A tryptophan on one of the target's helices lies at the heart of this binding site, with leucines nearby and polar and charged residues around it. The target is a plasmid pRiA4b Orf3-like domain-containing protein, and the binder is a 66-residue helical minibinder. Every structure and effect described here is a computational prediction, and none has been checked by experiment.

Target sequence: MIDAARLRITLHDLNPAPWREIEVPLSMSLKKLHDAIQAAFLWQDYHLWEFEIGDKRYGMPFDDDPDMKVHKASIAKLTRLKSMKGESFLYTYDFGDNWEHRIDVLDVFEAETGARLPRFIEGEYRTPPEDVGGPHGFEMFLEAISDPSHEEHDQMLNWYGRKFDPQNIDRQTVRLWFGSLAKARPAKK

Starting binder: DFRRLDELYEQFQQGVDADDAAAMEDAVRQAAKDPEFKQYLRELEGKPGLSHDYRTFVKLVLLMDQ

In silico complex, binder last:
Amino acid sequence: MIDAARLRITLHDLNPAPWREIEVPLSMSLKKLHDAIQAAFLWQDYHLWEFEIGDKRYGMPFDDDPDMKVHKASIAKLTRLKSMKGESFLYTYDFGDNWEHRIDVLDVFEAETGARLPRFIEGEYRTPPEDVGGPHGFEMFLEAISDPSHEEHDQMLNWYGRKFDPQNIDRQTVRLWFGSLAKARPAKK
Amino acid sequence: DFRRLDELYEQFQQGVDADDAAAMEDAVRQAAKDPEFKQYLRELEGKPGLSHDYRTFVKLVLLMDQ
Repeated sequence: MIDAARLRITLHDLNPAPWREIEVPLSMSLKKLHDAIQAAFLWQDYHLWEFEIGDKRYGMPFDDDPDMKVHKASIAKLTRLKSMKGESFLYTYDFGDNWEHRIDVLDVFEAETGARLPRFIEGEYRTPPEDVGGPHGFEMFLEAISDPSHEEHDQMLNWYGRKFDPQNIDRQTVRLWFGSLAKARPAKK
Repeated sequence: DFRRLDELYEQFQQGVDADDAAAMEDAVRQAAKDPEFKQYLRELEGKPGLSHDYRTFVKLVLLMDQ
């Protein structure tokens, strides 16, 4: 039996707000939770990020930053979530675009033997493009790409690489990525 | 040499369009078995000019650790 949590992760500054639900083992680190969030939203993982849980922050601190109380996400386990059902915390990706994700702890439970974790459950609304310029940049992107007569329409379509369909979250791509995360557990050294 | 990698990426994209998870996984797995493809994709990671979909394919291949 493995303690696990059901999480809903929401880009809460947008309307409609893109969201994903995943299940994660409490034995995993916050670094691995970051990896799962990146997979769930298909973020590209080339910006800084941080969790804020209670009065503590977790990320990838620099060795020479003693005045900043940022704890290492790589060694911080999710075991504290066991007492946090019904509570929420924050995950920020890209301090320039400032993608804030509210993480709601929907349930804490014992997973059955043979459960493959982490796993993707469901989601809605397509993630804004990486580096689009935050919520304001996303609004401008949507105006351009949705109107063929917009002066930047062709440039945005070429930059993004395809149509932006708000209802298509690339579910099979997300599932494949989560499959690799479950198999990415520490192997032999 | 990299013609086969392009064919695998095309297979992956066709799998996405067809909602065919098995075809997608097969393409990623075959690319991951070739160390020259993995080395090349590591060199591309983070460079400008790659589409979002190609970057996603790259990450999946590099995560596939067999």

That tryptophan is W177. At the start, T56, K59, L60 and L63 on the binder's fourth helix surround it, while the binder's second helix lies along the target's Q172, T173 and L176. Each design makes substitutions in the binder and is compared with the parent sequence, the best one so far.

What do H52Q and R55L do in the fourth helix? The predicted effect is positive. Both old side chains rested against the target's Q44. Now Q52 hydrogen-bonds to the backbone of the target's E130, and L55 meets the target's Y46, whose ring suits a nonpolar partner. Either change could be responsible, and both enter the parent sequence.

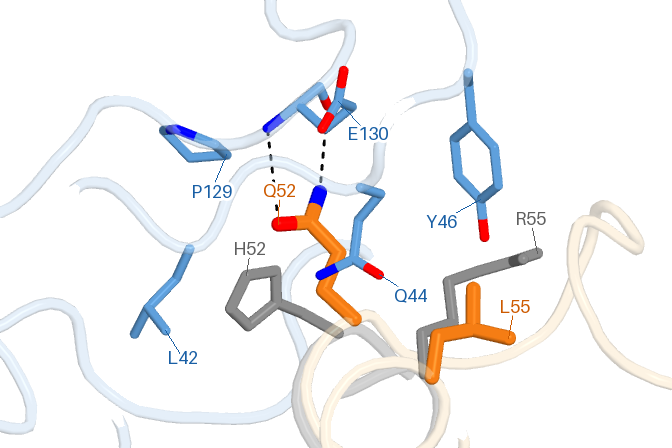
H52Q and R55L near the target's Q44, Y46 and E130, with old side chains in gray, new ones in orange and target residues in blue. Here and below, any dashes link polar atoms that lie close in one sampled model; a bond that most other predictions lack is treated as absent in the text.

How does L63Y, near the end of that helix, fare? Predicted binding is much weaker, and the complex cannot be modelled reliably. L63 fits against the target's W177 and S180, where a longer, rigid ring may not have room. Leucine stays.

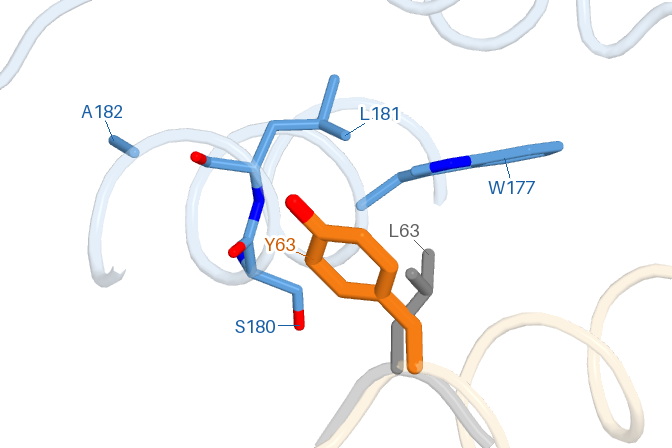
L63Y laid onto the parent's pose, near the target's W177 and S180.

What about D19Y, in the loop between the first two helices? It is expected to reduce affinity sharply. Y19 lies against the target's Q172 but loses the aspartate's hydrogen bond to it, and the bond from the binder's Q52 to the target's E130 also disappears. A small polar residue probably suits this loop better, and D19 is retained.

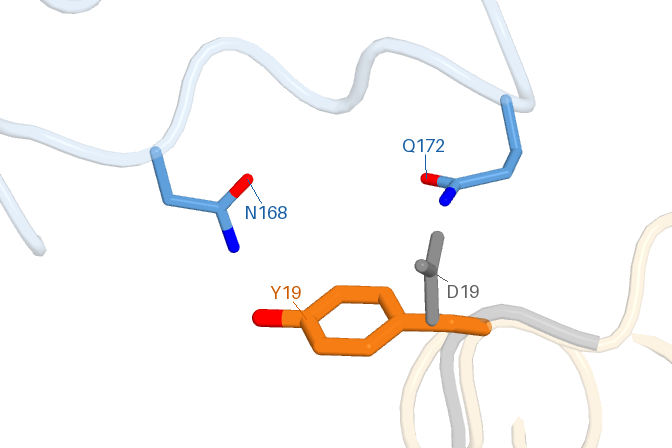
D19Y beside the target's N168 and Q172.

What happens when D19H is paired with E25F in the second helix? The predicted effect is strongly negative, with no trustworthy pose. In the parent sequence, D19 bonds to the target's Q172 and E25 leans on the target's L176. Either new ring might disturb this edge of the interface, and neither is kept.

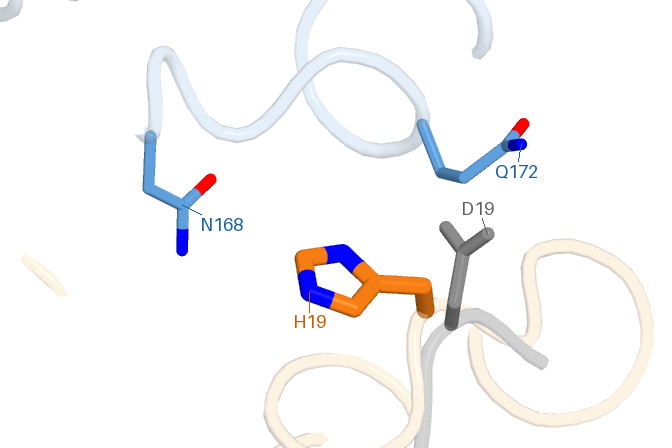
D19H laid onto the parent's pose, near the target's N168 and Q172.

How do L55Y and K59R affect the fourth helix? Predicted binding is about the same, although the pose shifts. Y55 leaves the target's Y46 to touch Q44 and W177 and bond to the Q44 backbone. R59 keeps the lysine's contact with the target's W177 but not with Q44, and the binder's Q52 loses its bond to E130. Gains and losses seem to cancel, so the parent sequence stands.

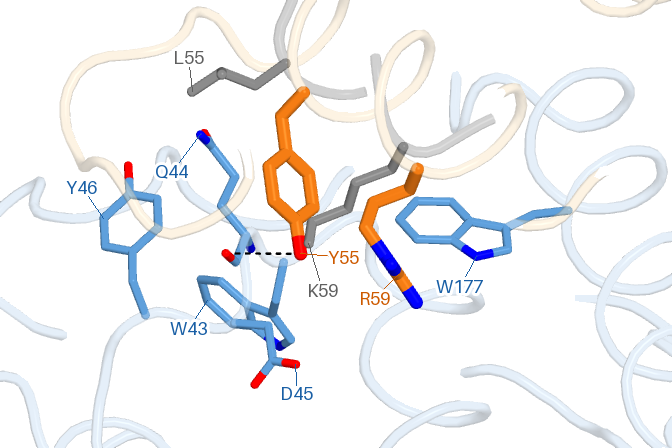
L55Y and K59R with the target's Q44, Y46 and W177.

What follows from E25W together with K59N? The pair is expected to reduce affinity greatly, and it yields no dependable model of the complex. Asparagine may be too short to span the target's Q44 and W177 as K59 does, while tryptophan may be too bulky where E25 meets the target's L176. Both are dropped.

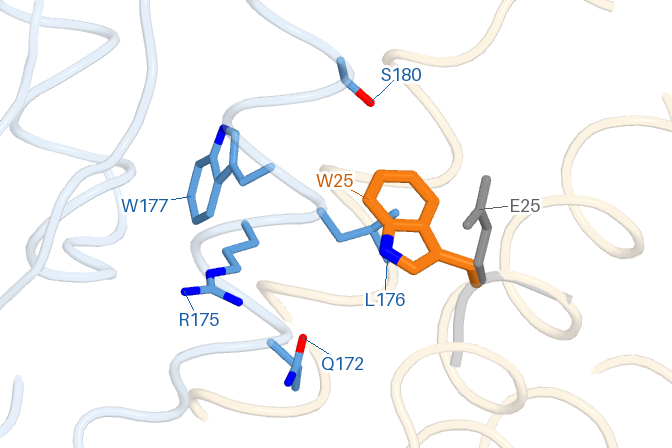
E25W laid onto the parent's pose, near the target's Q172, R175 and L176.

What is the effect of V16L in the first helix with L60V in the fourth? Predicted binding is weaker. L16 makes firmer contact with the target's D170 than valine did, but V60 only grazes L176 and W177, the target residues that L60 covered. Lost nonpolar packing is a plausible cause, though the two changes cannot be separated. The parent sequence is unchanged.

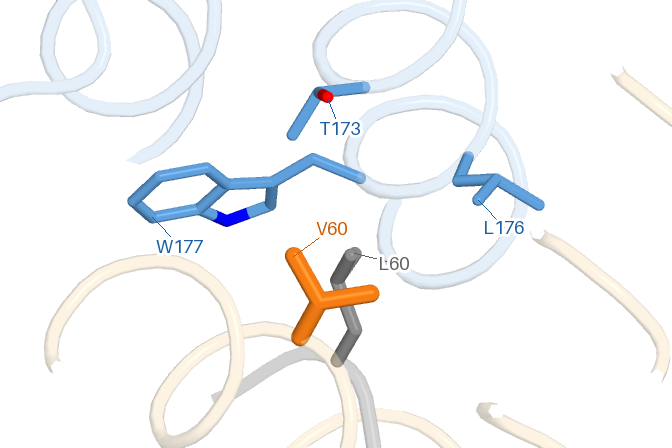
L60V facing the target's T173, L176 and W177.

Does Y40N in the third helix make a difference? The predicted effect is neutral. Neither side chain has a lasting contact with the target, which probably explains why. Y40 stays.

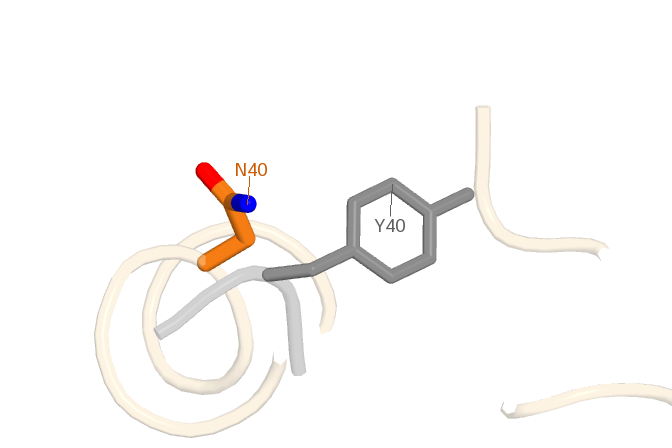
Y40N, with no target residue close enough to draw.

What do K33A in the second helix and T56I in the fourth bring? Together they are expected to enhance affinity. Position 33 stays clear of the target. T56 bonded to the target's Q44 and touched W177, whereas I56 nestles against the target's L42, a good hydrophobic match. The binder's Q52 trades E130 for a backbone-to-backbone hydrogen bond with the target's W159, and its D17 gains a salt bridge to the target's R162. The contacts point toward T56I, but it is not tried alone, and both are carried forward.

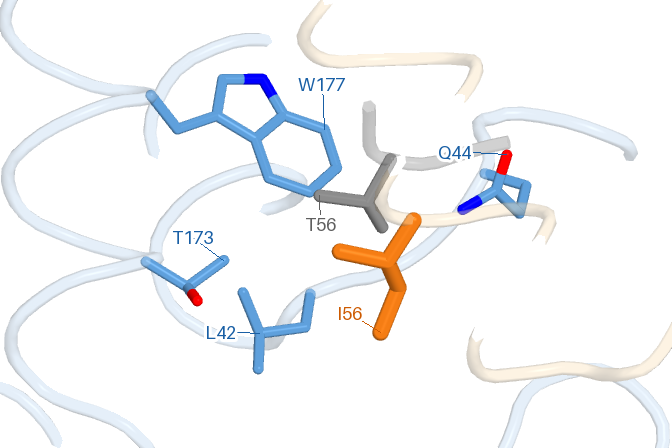
T56I among the target's L42, Q44, T173 and W177.

How does M24I in the second helix turn out? Predicted binding is stronger, and I24 joins the parent sequence. Methionine touched the target's Q172 and T173, while isoleucine keeps only Q172. The binder's V16 gains contact with the target's D170, and D19 loses its hydrogen bond to Q172, so that bond appears dispensable. The contacts do not clearly explain the gain, though a compact, less flexible side chain may seat the helices better.

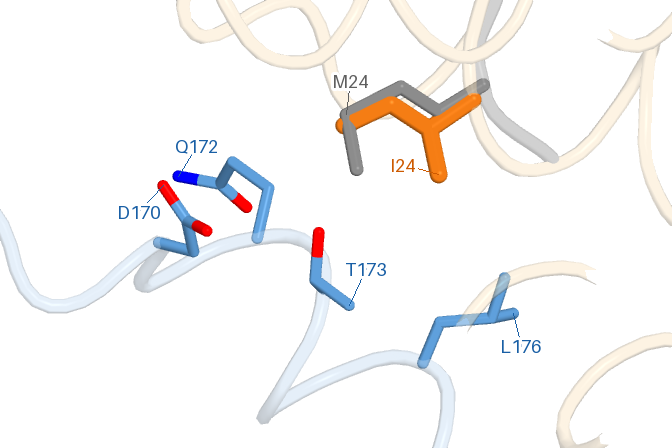
M24I near the target's D170, Q172, T173 and L176.

What comes of D53N and M64E, toward opposite ends of the fourth helix? The predicted effect is negative. D53 forms a salt bridge with the target's R162 and a backbone hydrogen bond with the target's Y160, and neutral N53 keeps neither. Position 64 only brushes the target before and after, so the lost charge is the likelier cause. Neither is adopted.

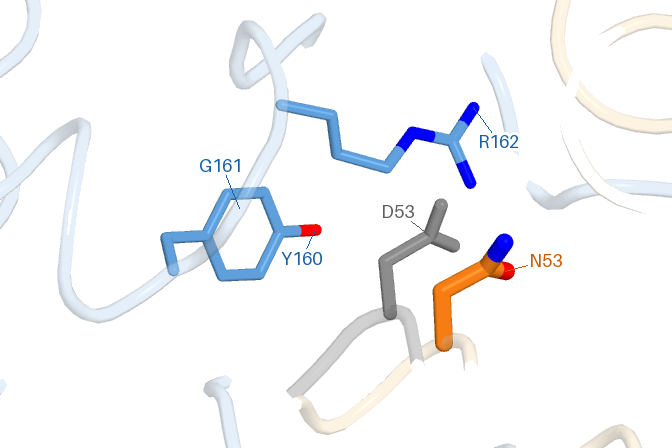
D53N beside the target's Y160, G161 and R162.

What about L50F, in the loop before the fourth helix, combined with K59L? Predicted binding is far weaker, and the binder's placement becomes uncertain. L50 has only a glancing contact with the target's W159, whereas K59 lies along the target's W177 and bonds to the backbone of Q44. Leucine has no amine to make that bond, although F50 may share the blame. Both are discarded.

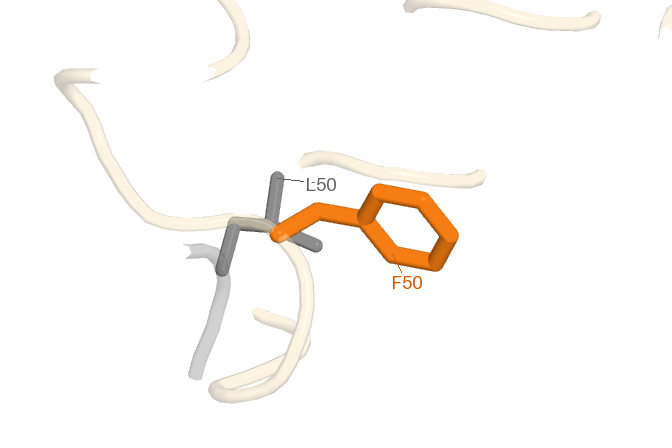
L50F laid onto the parent's pose, with no target residue close enough to draw.

How do V16F and L55I perform? They are expected to reduce affinity substantially. F16 adds the target's L42 and T173 to valine's partners, R162 and D170, and I55 settles against the target's Q44, which L55 only skimmed. Yet the binder's Q52 loses its backbone bonds to the target's W159 and Y160. The larger ring may push the binder away from them, or the beta-branched isoleucine may unsettle the helix. The parent sequence holds.

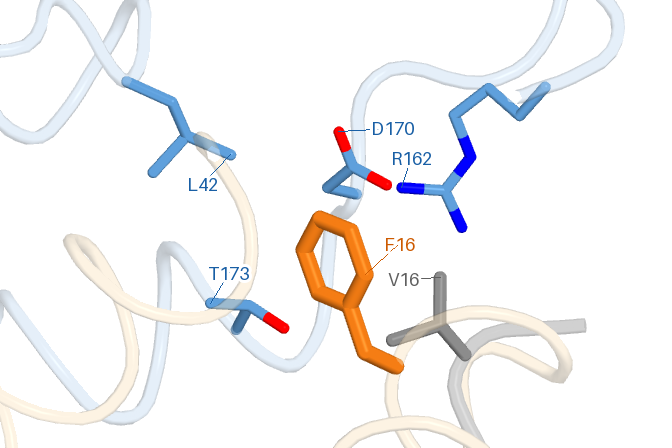
V16F with the target's L42, R162, D170 and T173.

What do I56H and L63V do to the fourth helix? The predicted effect is negative. H56 replaces nonpolar packing against the target's L42 with a hydrogen bond to its backbone, and V63 still reaches the target's W177. The new bond may not repay the lost packing, but the smaller valine could also contribute. I56 and L63 remain.

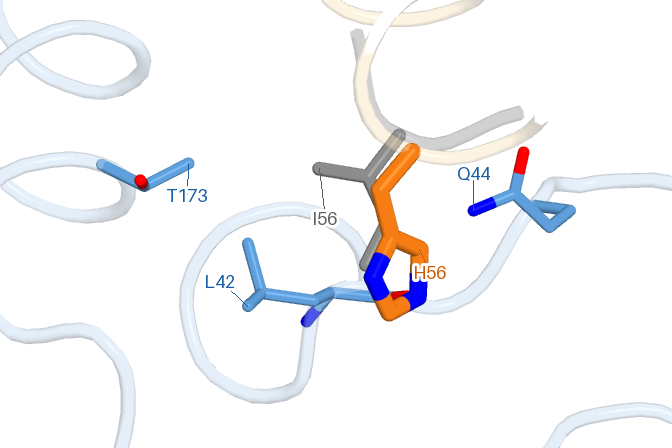
I56H near the target's L42, Q44 and T173.

What happens with D17W in the first helix and Q52S? Predicted binding is weaker. W17 cannot form the aspartate's salt bridge with the target's R162. S52 loses the target's W159 and Y160, and the binder's D53 loses its backbone bond to Y160. Serine has the same backbone atoms as glutamine, so the longer side chain may help hold them in place. Neither substitution is kept.

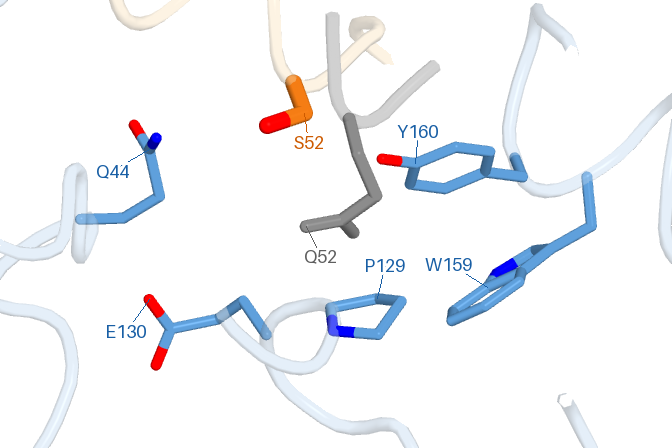
Q52S near the target's Q44, E130, W159 and Y160.

And Q52D with I56V? The predicted effect is strongly negative. D52 loses the target's W159 and Y160 and sits near the target's E130, where like charges may repel. The shorter V56 touches the target's W177 instead of L42, and the binder's D53 again lets go of Y160. Shortening either side chain may be costly, and the parent sequence stays.

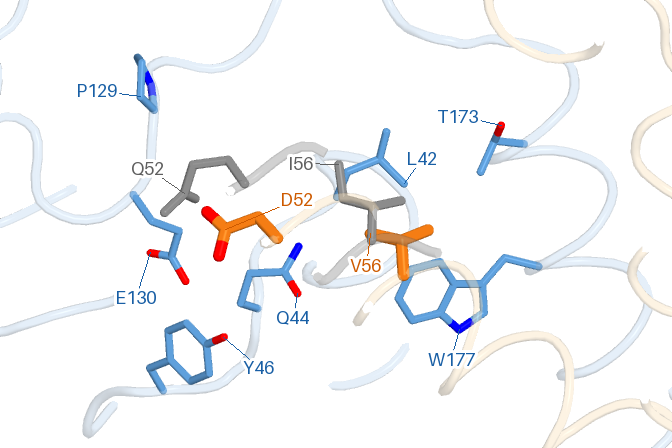
Q52D and I56V with the target's L42, Q44, E130 and W177.

Does F2Y, near the binder's N-terminus, matter? Predicted binding is essentially unchanged. Neither ring makes sustained contact with the target, so the added hydroxyl presumably finds no partner there. F2 is retained.

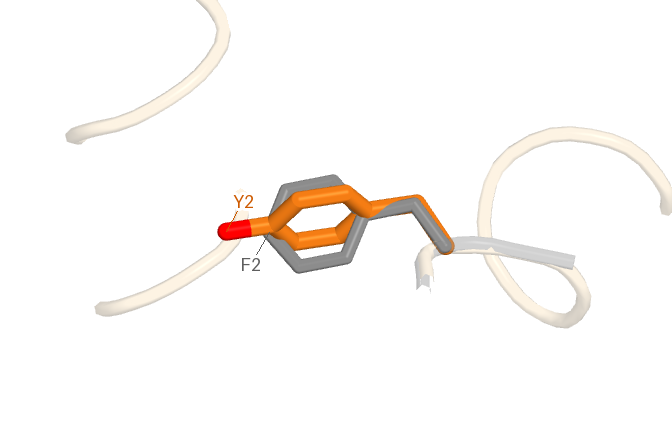
F2Y, with no target residue close enough to draw.

How do L55I and L60K fare? They are expected to reduce affinity severely, and no reliable pose emerges. L55 sits lightly by the target's Q44 and Y46, while L60 presses against the target's W177, where burying a charge would probably be costly. L55I has now appeared in two much poorer designs, so it may contribute too. Neither is carried forward.

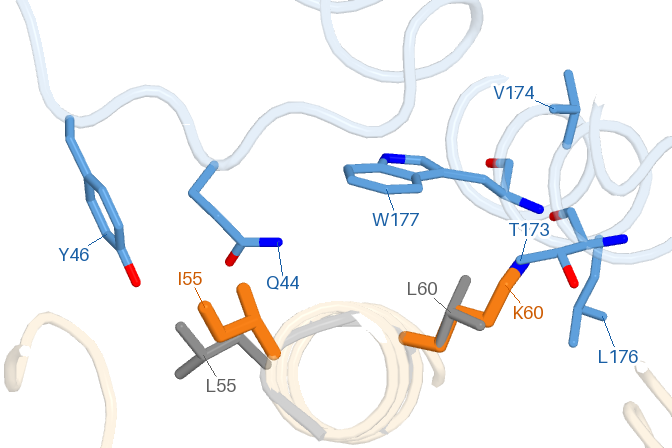
L55I and L60K laid onto the parent's pose, near the target's Q44, Y46, L176 and W177.

The best design overall carries M24I, K33A, H52Q, R55L and T56I. Its predicted binding is far stronger than that of the starting binder, and its interface is modelled with confidence.

Final binder: DFRRLDELYEQFQQGVDADDAAAIEDAVRQAAADPEFKQYLRELEGKPGLSQDYLIFVKLVLLMDQ

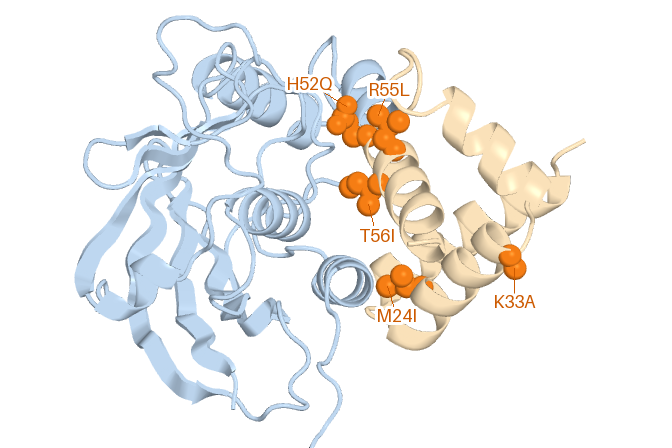
The final complex, with the target in pale blue, the binder in pale orange and the side chains that differ from the start as orange spheres.

For this target, the predictions favor a fourth helix that brings leucines at 60 and 63 against the target's W177 and isoleucine at 56 against its L42. They favor a long, positively charged side chain at 59, lying along the target's W177, and leucine or tyrosine at 55. The binder's Q52 and D53 meet the backbone of the target's W159 and Y160, while aspartates at 17 and 53 pair with the target's R162. The binder's V16, D19, A21, I24, E25 and V28 complete the interface along the target's D170, Q172 and L176.

The predictions disfavor aromatic rings at binder positions 16, 19, 25 and 63, short side chains at 52, isoleucine at 55, a smaller or charged residue at 60, and loss of the charges at 17, 53 and 59. Of these, only the tyrosines at 19 and 63 are tried alone, so the rest are inferences from paired substitutions.